# Side-chain substitutions in a minibinder for a DUF3795 domain-containing protein

The target was a DUF3795 domain-containing protein.

Target sequence: MMMKLNQMIAVCGLDCKSCDIRRAPNDPEAAQRIVAWFKREGWLKEDEGITEIIERSMYCKGCKGDRSVHWSPDCEILTCCVDDKGHQFCYECSVFPCERLIAWTEQNEGYFEALNRLKTMKEDINR

Starting binder sequence: QNLSRSERLKRRMARLAKKNPRLKQYENILNAALDNGAITEDFLEEAIEAAEKSSKEIRAFIKKHMPHYFHHHQ

The predicted pose of the binder on its target:
């Protein structure tokens, strides 16, 4: 239960359980929102839809899944956390929260919420 | 037979994505955008050249020229 929720949390604290790009293969409503977005951007033809995004793997399996099916595979936070330091979450880093993570969270309220989620997760583990 | 420029470019990108599966989503989006007329062959070639240099270069290229790809809520 709690372990499955943590596996759906990105290294940066974003909640991938609620992310439409990750949900698309298993949630038709999320997939339709992704299709609408892609059509607005010109990344799908008007006669294309859910079938095409699934067949072309145009979705995300998360930071802890198959990295070849990841929406931002070279994210600097992901690269630092996993590839360079071998952690599962940024809260495992000795300098958490680092300058890179803080600067990233200043771009978006959702990213700040992600940082807070990591802090809560770290506190829960220490109990 | 003679492949179109689009087909030759897609093959170049496919070879890069085969060697580095982390490029697969960029390949998927760029191919779809080309087919739908949202980008040009020159644009795709520029993206491929960036990818040939490094993953960082194509990421920067996409961030600069296709900013909505990263789903940033600016």
């Amino acid at each position: 239960m709690m372990m499955k929720l943590n596996q759906m949390i990105a290294v940066c604290g974003l909640d991938c359980k609620s992310c439409d790009i990750r949900r698309a293969p298993n949630d038709p409503e999320a997939a339709q929102r992704i299709v609408a977005w892609f059509k607005r951007e010109g990344w799908l033809k008007e006669d294309e839809g859910i079938t095409e995004i699934i067949e072309r793997s145009m979705y995300c399996k998360g930071c802890k899944g198959d990295r070849s099916v990841h929406w931002s595979p070279d994210c600097e936070i992901l690269t630092c956390c996993v590839d360079d330091k071998g952690h599962q979450f940024c809260y495992e880093c000795s300098v958490f929260p680092c300058e890179r993570l803080i600067a990233w969270t200043e771009q978006n309220e959702g990213y700040f919420e992600a940082l807070n989620r990591l802090k809560t997760m770290k506190e829960d583990i220490n109990r | 037979q003679n492949l179109s420029r689009s087909e030759r470019l897609k093959r170049r990108m496919a070879r890069l994505a085969k060697k580095n599966p982390r490029l697969k989503q960029y390949e998927n989006i760029l191919n779809a955008a080309l087919d739908n007329g949202a980008i040009t062959e020159d644009f795709l070639e520029e993206a491929i050249e960036a990818a040939e240099k490094s993953s960082k270069e194509i990421r920067a290229f996409i961030k600069k020229h296709m900013p909505h790809y990263f789903h940033h809520h600016q």

Nothing was measured: all structures and outcomes here came from computational prediction.

## 1. F70L

With F70L introduced, predicted affinity held roughly steady, and the starting design remained the baseline. Binder loop residue Phe70 had only grazed target Ser72, and leucine made no lasting contact. Elsewhere, binder Ala32 gained packing against target Met58, while binder Arg59 lost its hydrogen bond to Ser72. The ring at position 70 appeared to contribute little.

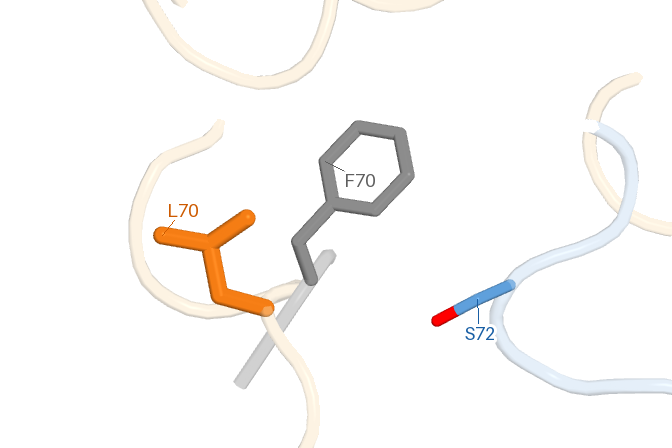
F70L beside target Ser72, with the old side chain in gray, the new one in orange and the target in blue. These views use one predicted model apiece and draw its polar contacts as dashes; only those that persist from model to model count as bonds in the text.

## 2. A32F

The A32F mutant showed greatly diminished predicted binding and was dropped. Ala32, in the binder's second helix, had packed against target Trp43. With phenylalanine, the model could not place the binder reliably, so the new contacts were unknown. A space suited to a methyl group probably could not hold a ring.

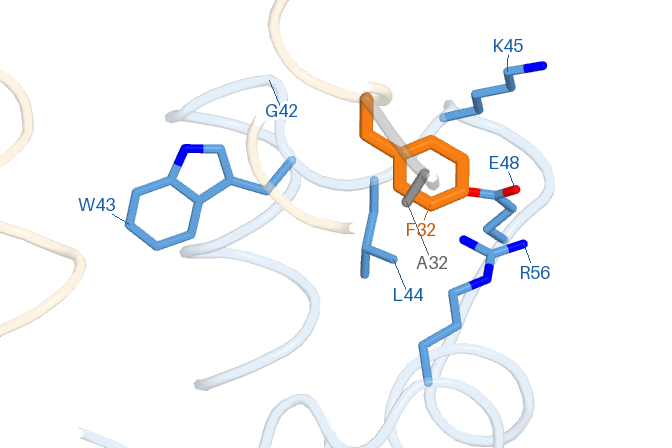
A32F with target Gly42, Trp43, Leu44, Lys45, Glu48 and Arg56.

## 3. A33Y+D35E

Engineered into the baseline, A33Y+D35E sharply loosened predicted binding and was not kept. In helix 2, binder Ala33 had lightly touched target Gly42 and Trp43, and binder Asp35 had brushed target Lys45. No dependable complex emerged afterward. Glutamate preserved the charge whereas tyrosine added much bulk, making crowding plausible, but the two effects could not be separated.

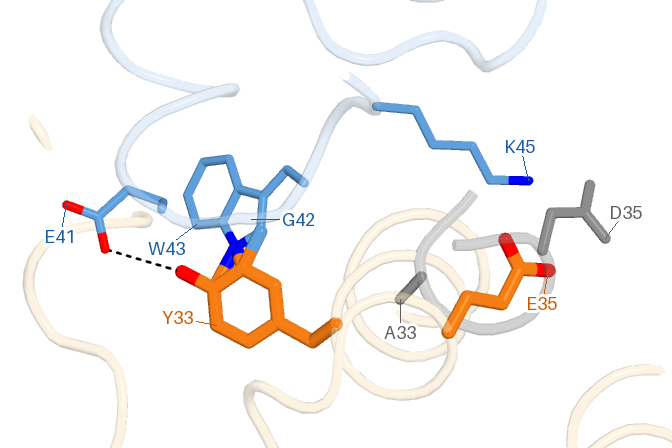
A33Y+D35E with target Glu41, Gly42, Trp43 and Lys45.

## 4. I29Y

With I29Y in place, predicted affinity fell steeply, and the baseline stood. Binder Ile29, also in helix 2, had packed against target Trp43 and Trp71. The tyrosine variant had no trustworthy binding arrangement. A longer, rigid side chain with a polar tip may have fitted poorly against the two tryptophans.

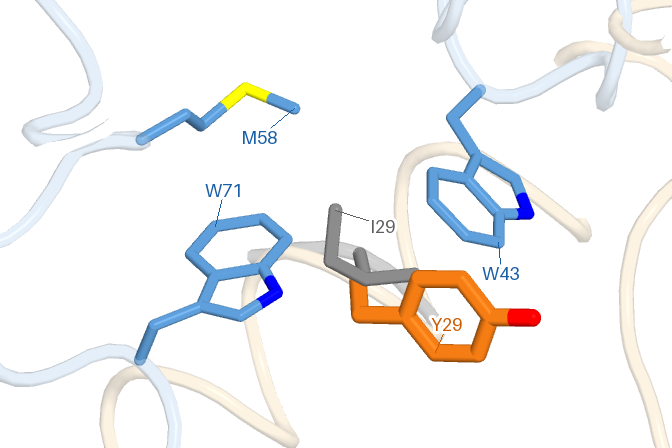
I29Y laid onto the earlier design's pose, with target Trp43, Met58 and Trp71.

## 5. Y69Q

In the Y69Q mutant, predicted binding was much weaker, and the substitution was discarded. Binder loop residue Tyr69 had packed against target Trp43 and Trp71, and had hydrogen-bonded to Trp71 through both its backbone and its hydroxyl. With glutamine, the binder's position became uncertain. An amide can form hydrogen bonds but presumably could not replace the ring's broad nonpolar face.

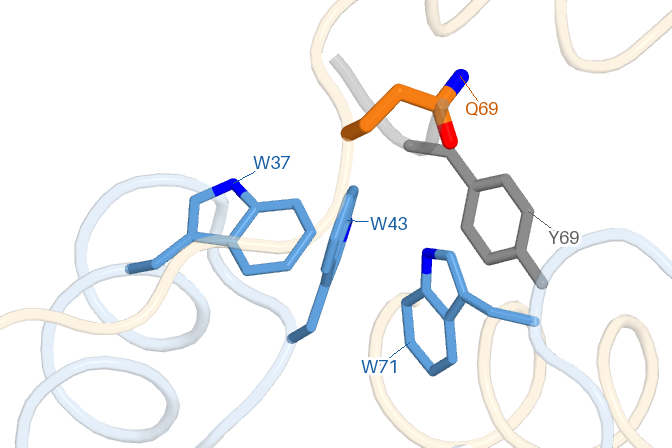
Y69Q laid onto the earlier design's pose, with target Trp37, Trp43 and Trp71.

## 6. I29V+Y69K

Built into the baseline, I29V+Y69K greatly loosened predicted binding and was set aside. Both original binder residues had rested against target Trp43 and Trp71, and the variant could not be placed with confidence. Valine shortened one nonpolar side chain, while lysine replaced the other with a flexible, charged one. Either could have undermined the packing.

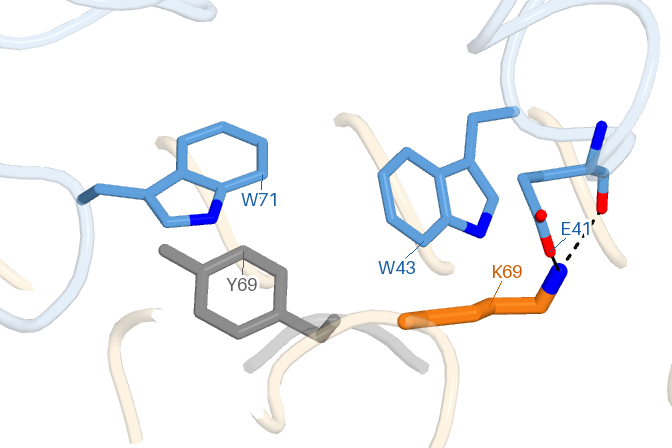
Y69K with target Glu41, Trp43 and Trp71.

## 7. S55K+Y69I

With S55K+Y69I introduced, predicted affinity dropped sharply, leaving the baseline unchanged. Binder Ser55, in helix 4, had only skimmed target Asp74, and the variant gave no reliable complex. Isoleucine kept position 69 hydrophobic but lacked a flat ring to lay against the target's tryptophans. That may have mattered, although the lysine could also have been responsible.

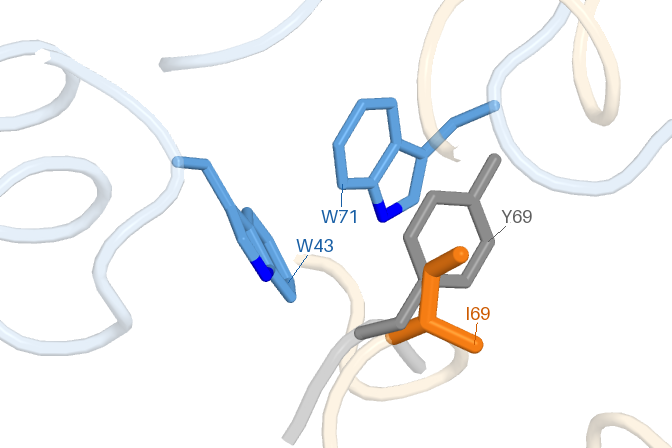
Y69I with target Trp43 and Trp71.

## 8. H72P

The H72P mutant showed enhanced predicted binding and became the baseline. His72, in the loop near the binder's C-terminus, had made no persistent contact, whereas proline packed against target Trp37. Proline rings often sit well on aromatic faces, and the restricted backbone may also have steadied the loop.

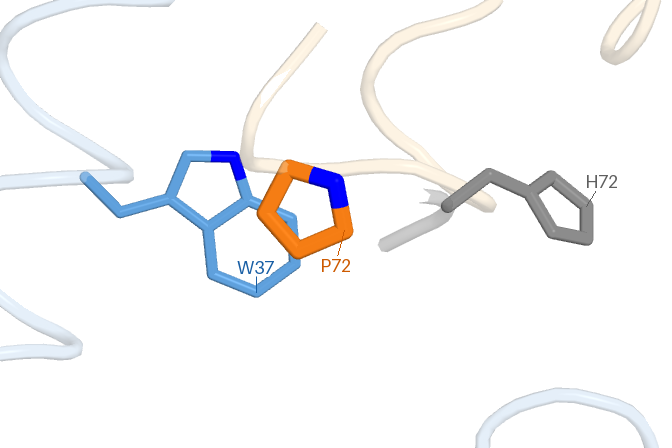
H72P beside target Trp37, with the old binder laid onto the new pose.

## 9. R59Q

Added to this baseline, R59Q severely loosened predicted binding and was rejected. From helix 4, binder Arg59 had hydrogen-bonded to target Ser72, packed against target Asp74 and formed a salt bridge with it. The glutamine variant's placement was unreliable. Being shorter and neutral, glutamine probably lacked the reach and charge suited to this acidic loop.

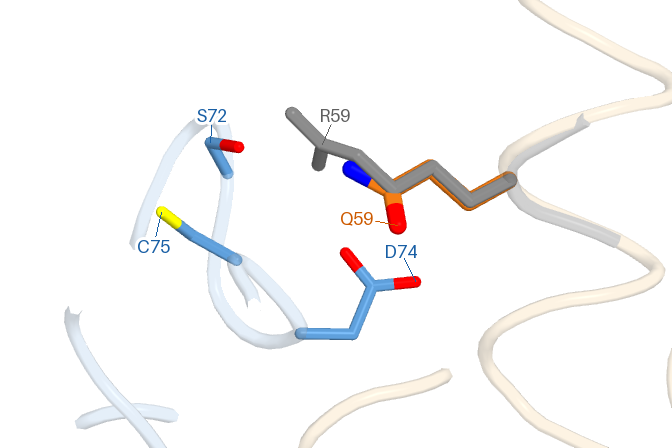
R59Q laid onto the earlier design's pose, with target Ser72, Asp74 and Cys75.

## 10. Y69F

With Y69F introduced, predicted affinity rose greatly, and the substitution joined H72P in the baseline. Binder Phe69 kept the packing against target Trp43 and Trp71 and its own backbone hydrogen bond to Trp71. It gave up the hydroxyl's bond and gained packing against target Pro73. Together with the earlier variants, this suggested that the site favored an aromatic ring without a polar tip.

Contacts around target Asp74 also shifted. Binder Asn20 hydrogen-bonded to it, binder Tyr26 ceased to, and binder Arg22 gained packing and a backbone-to-backbone hydrogen bond there. Arg22 left target Pro73, and binder Pro21 left target Ser68. Some of the benefit may have come from this rearrangement.

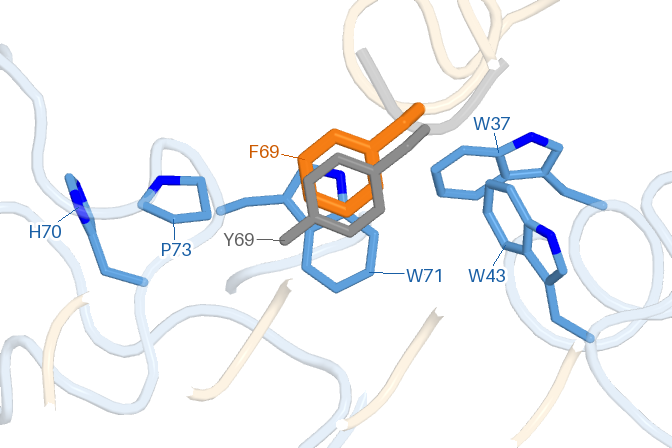
Y69F with target Trp37, Trp43, His70, Trp71 and Pro73.

## 11. N20D

For the N20D mutant, predicted binding was diminished, so asparagine stayed. Binder loop residue Asn20 had hydrogen-bonded to target Asp74, but aspartate made no stable contact. The substitution replaced a hydrogen-bond donor with a negative charge, which Asp74 likely repelled. Binder Arg22 also lost its backbone bond to Asp74, and the return of binder Tyr26's bond to that residue evidently did not compensate.

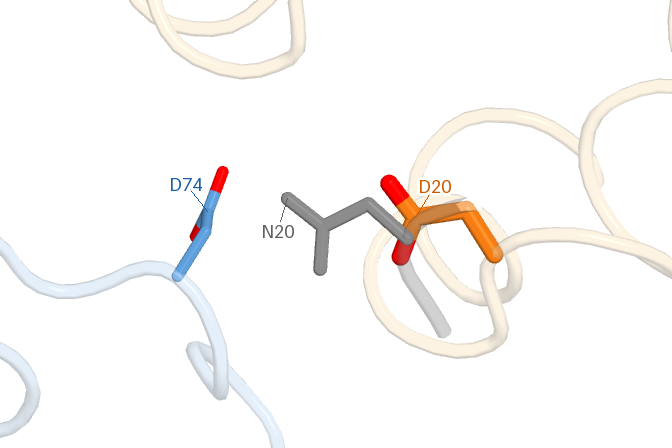
N20D with target Asp74.

## 12. L23H

Placed in the baseline, L23H loosened predicted binding by a wide margin and was dropped. Binder Leu23, in helix 2, had marginal contact with target Pro73 and Asp74, and histidine grazed only Asp74. Neighboring binder Arg22 traded its backbone bond to Asp74 for a salt bridge. These modest changes did not readily explain so large an effect.

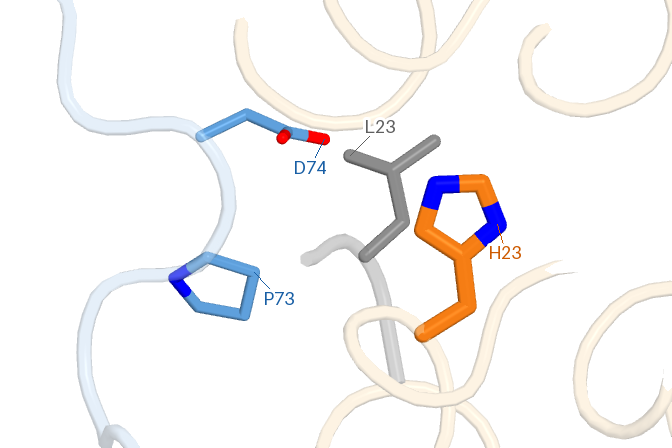
L23H with target Pro73 and Asp74.

## 13. Q25R

With Q25R introduced, predicted affinity fell heavily, and the baseline was retained. Binder Gln25, in helix 2, had hydrogen-bonded to the backbone of target Ser57 and Tyr59 and packed against target Trp71. Arginine kept all this, adding a bond to the target's His70 backbone and packing against its Met58.

However, binder Asn20 and the Arg22 backbone both lost their hydrogen bonds to target Asp74. Accommodating a bulky, charged group here may have shifted the binder at the expense of contacts elsewhere.

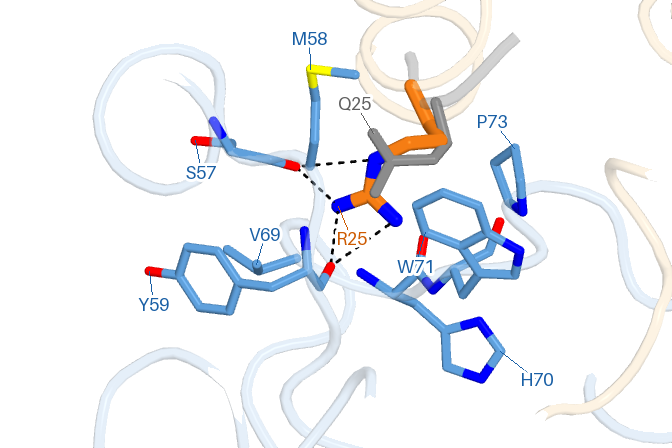
Q25R with target Ser57, Met58, Tyr59, Val69, His70, Trp71 and Pro73.

## 14. A33V

The A33V mutant had far weaker predicted binding and was not carried forward. Binder Ala33 had just touched target Gly42 and Trp43, whereas valine packed against Trp43. Again, binder Asn20 and the Arg22 backbone lost their bonds to target Asp74. Valine's branched side chain is less favorable in a helix and may have nudged helix 2 out of place. A need for a small residue would also fit the A33Y+D35E result.

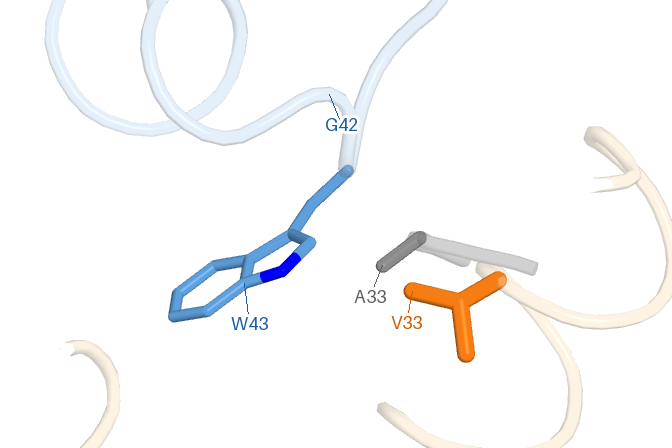
A33V with target Gly42 and Trp43.

## 15. N20D+H68Q

Engineered into the baseline, N20D+H68Q greatly loosened predicted binding and was discarded. Binder Asp20 again failed to engage target Asp74. In the binder's C-terminal loop, Gln68 preserved histidine's hydrogen bond and packing with target Glu41 and added packing against target Trp43. The loss was larger than with N20D alone, suggesting an extra cost from H68Q in this combination, though its contacts did not show why.

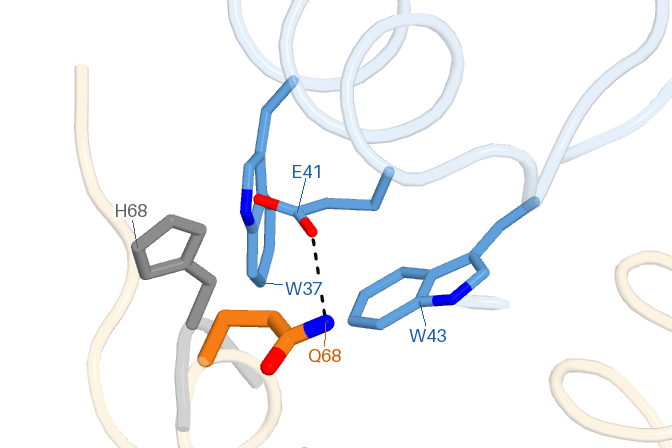
H68Q with target Trp37, Glu41 and Trp43.

## 16. Q25M+N28R

With Q25M+N28R introduced, predicted affinity rose, and both helix 2 substitutions were kept. Binder Met25 gave up glutamine's hydrogen bonds and packed against target Met58, Val69 and Trp71. Binder Arg28 retained asparagine's bond to the target's Arg56 backbone, added one to its Ser68 backbone and packed against its Ser57.

Uncharged, flexible methionine may have suited the nonpolar patch better than glutamine or arginine, while Arg28 had the length to span separate backbone groups. Neither substitution was tested alone, so the gain belonged to the pair.

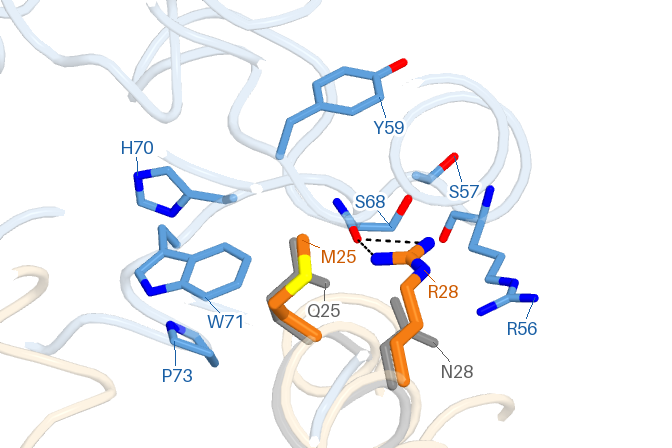
Q25M+N28R with target Arg56, Ser57, Tyr59, Ser68, His70, Trp71 and Pro73.

## The best design

The best design combined Q25M+N28R+Y69F+H72P. Its interface was modelled with confidence, and its predicted binding was far stronger than that of the starting design.

Final binder sequence: QNLSRSERLKRRMARLAKKNPRLKMYERILNAALDNGAITEDFLEEAIEAAEKSSKEIRAFIKKHMPHFFHPHQ

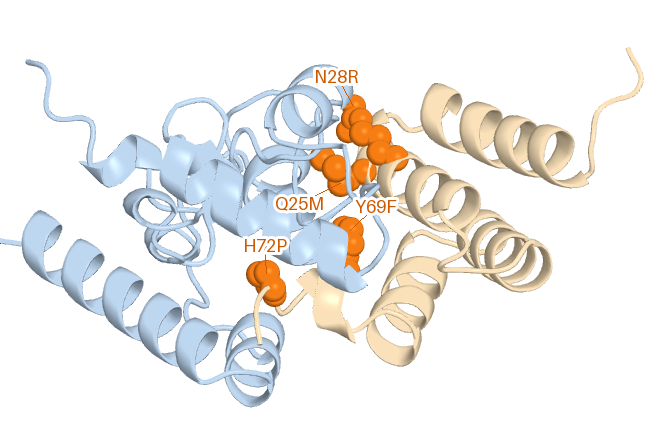
The final complex, with the target in pale blue, the binder in pale orange and the side chains that differ from the start as orange spheres.

## What the target wants from a binder

The predictions favored closely fitted nonpolar packing around target Trp43 and Trp71. On the binder, this meant phenylalanine at position 69, isoleucine at 29 and small alanines at 32 and 33. Proline at 72 extended the packing to target Trp37, and methionine at 25 was favored together with arginine at 28, which reached the target's backbone.

Among the binder's polar residues, the predictions favored neutral Asn20 beside target Asp74, long, positively charged Arg59 near target Ser72 and Asp74, and tentatively His68 against target Glu41. The binder's Arg22 backbone bond to Asp74 also appeared worth preserving, since every unsuccessful variant of the Y69F baseline lost it.

The predictions argued against added bulk at binder positions 29, 32 and 33, a nonaromatic residue at 69, aspartate at 20, histidine at 23, arginine at 25 and glutamine at 59. Gaining a local contact was not enough when the fit elsewhere suffered.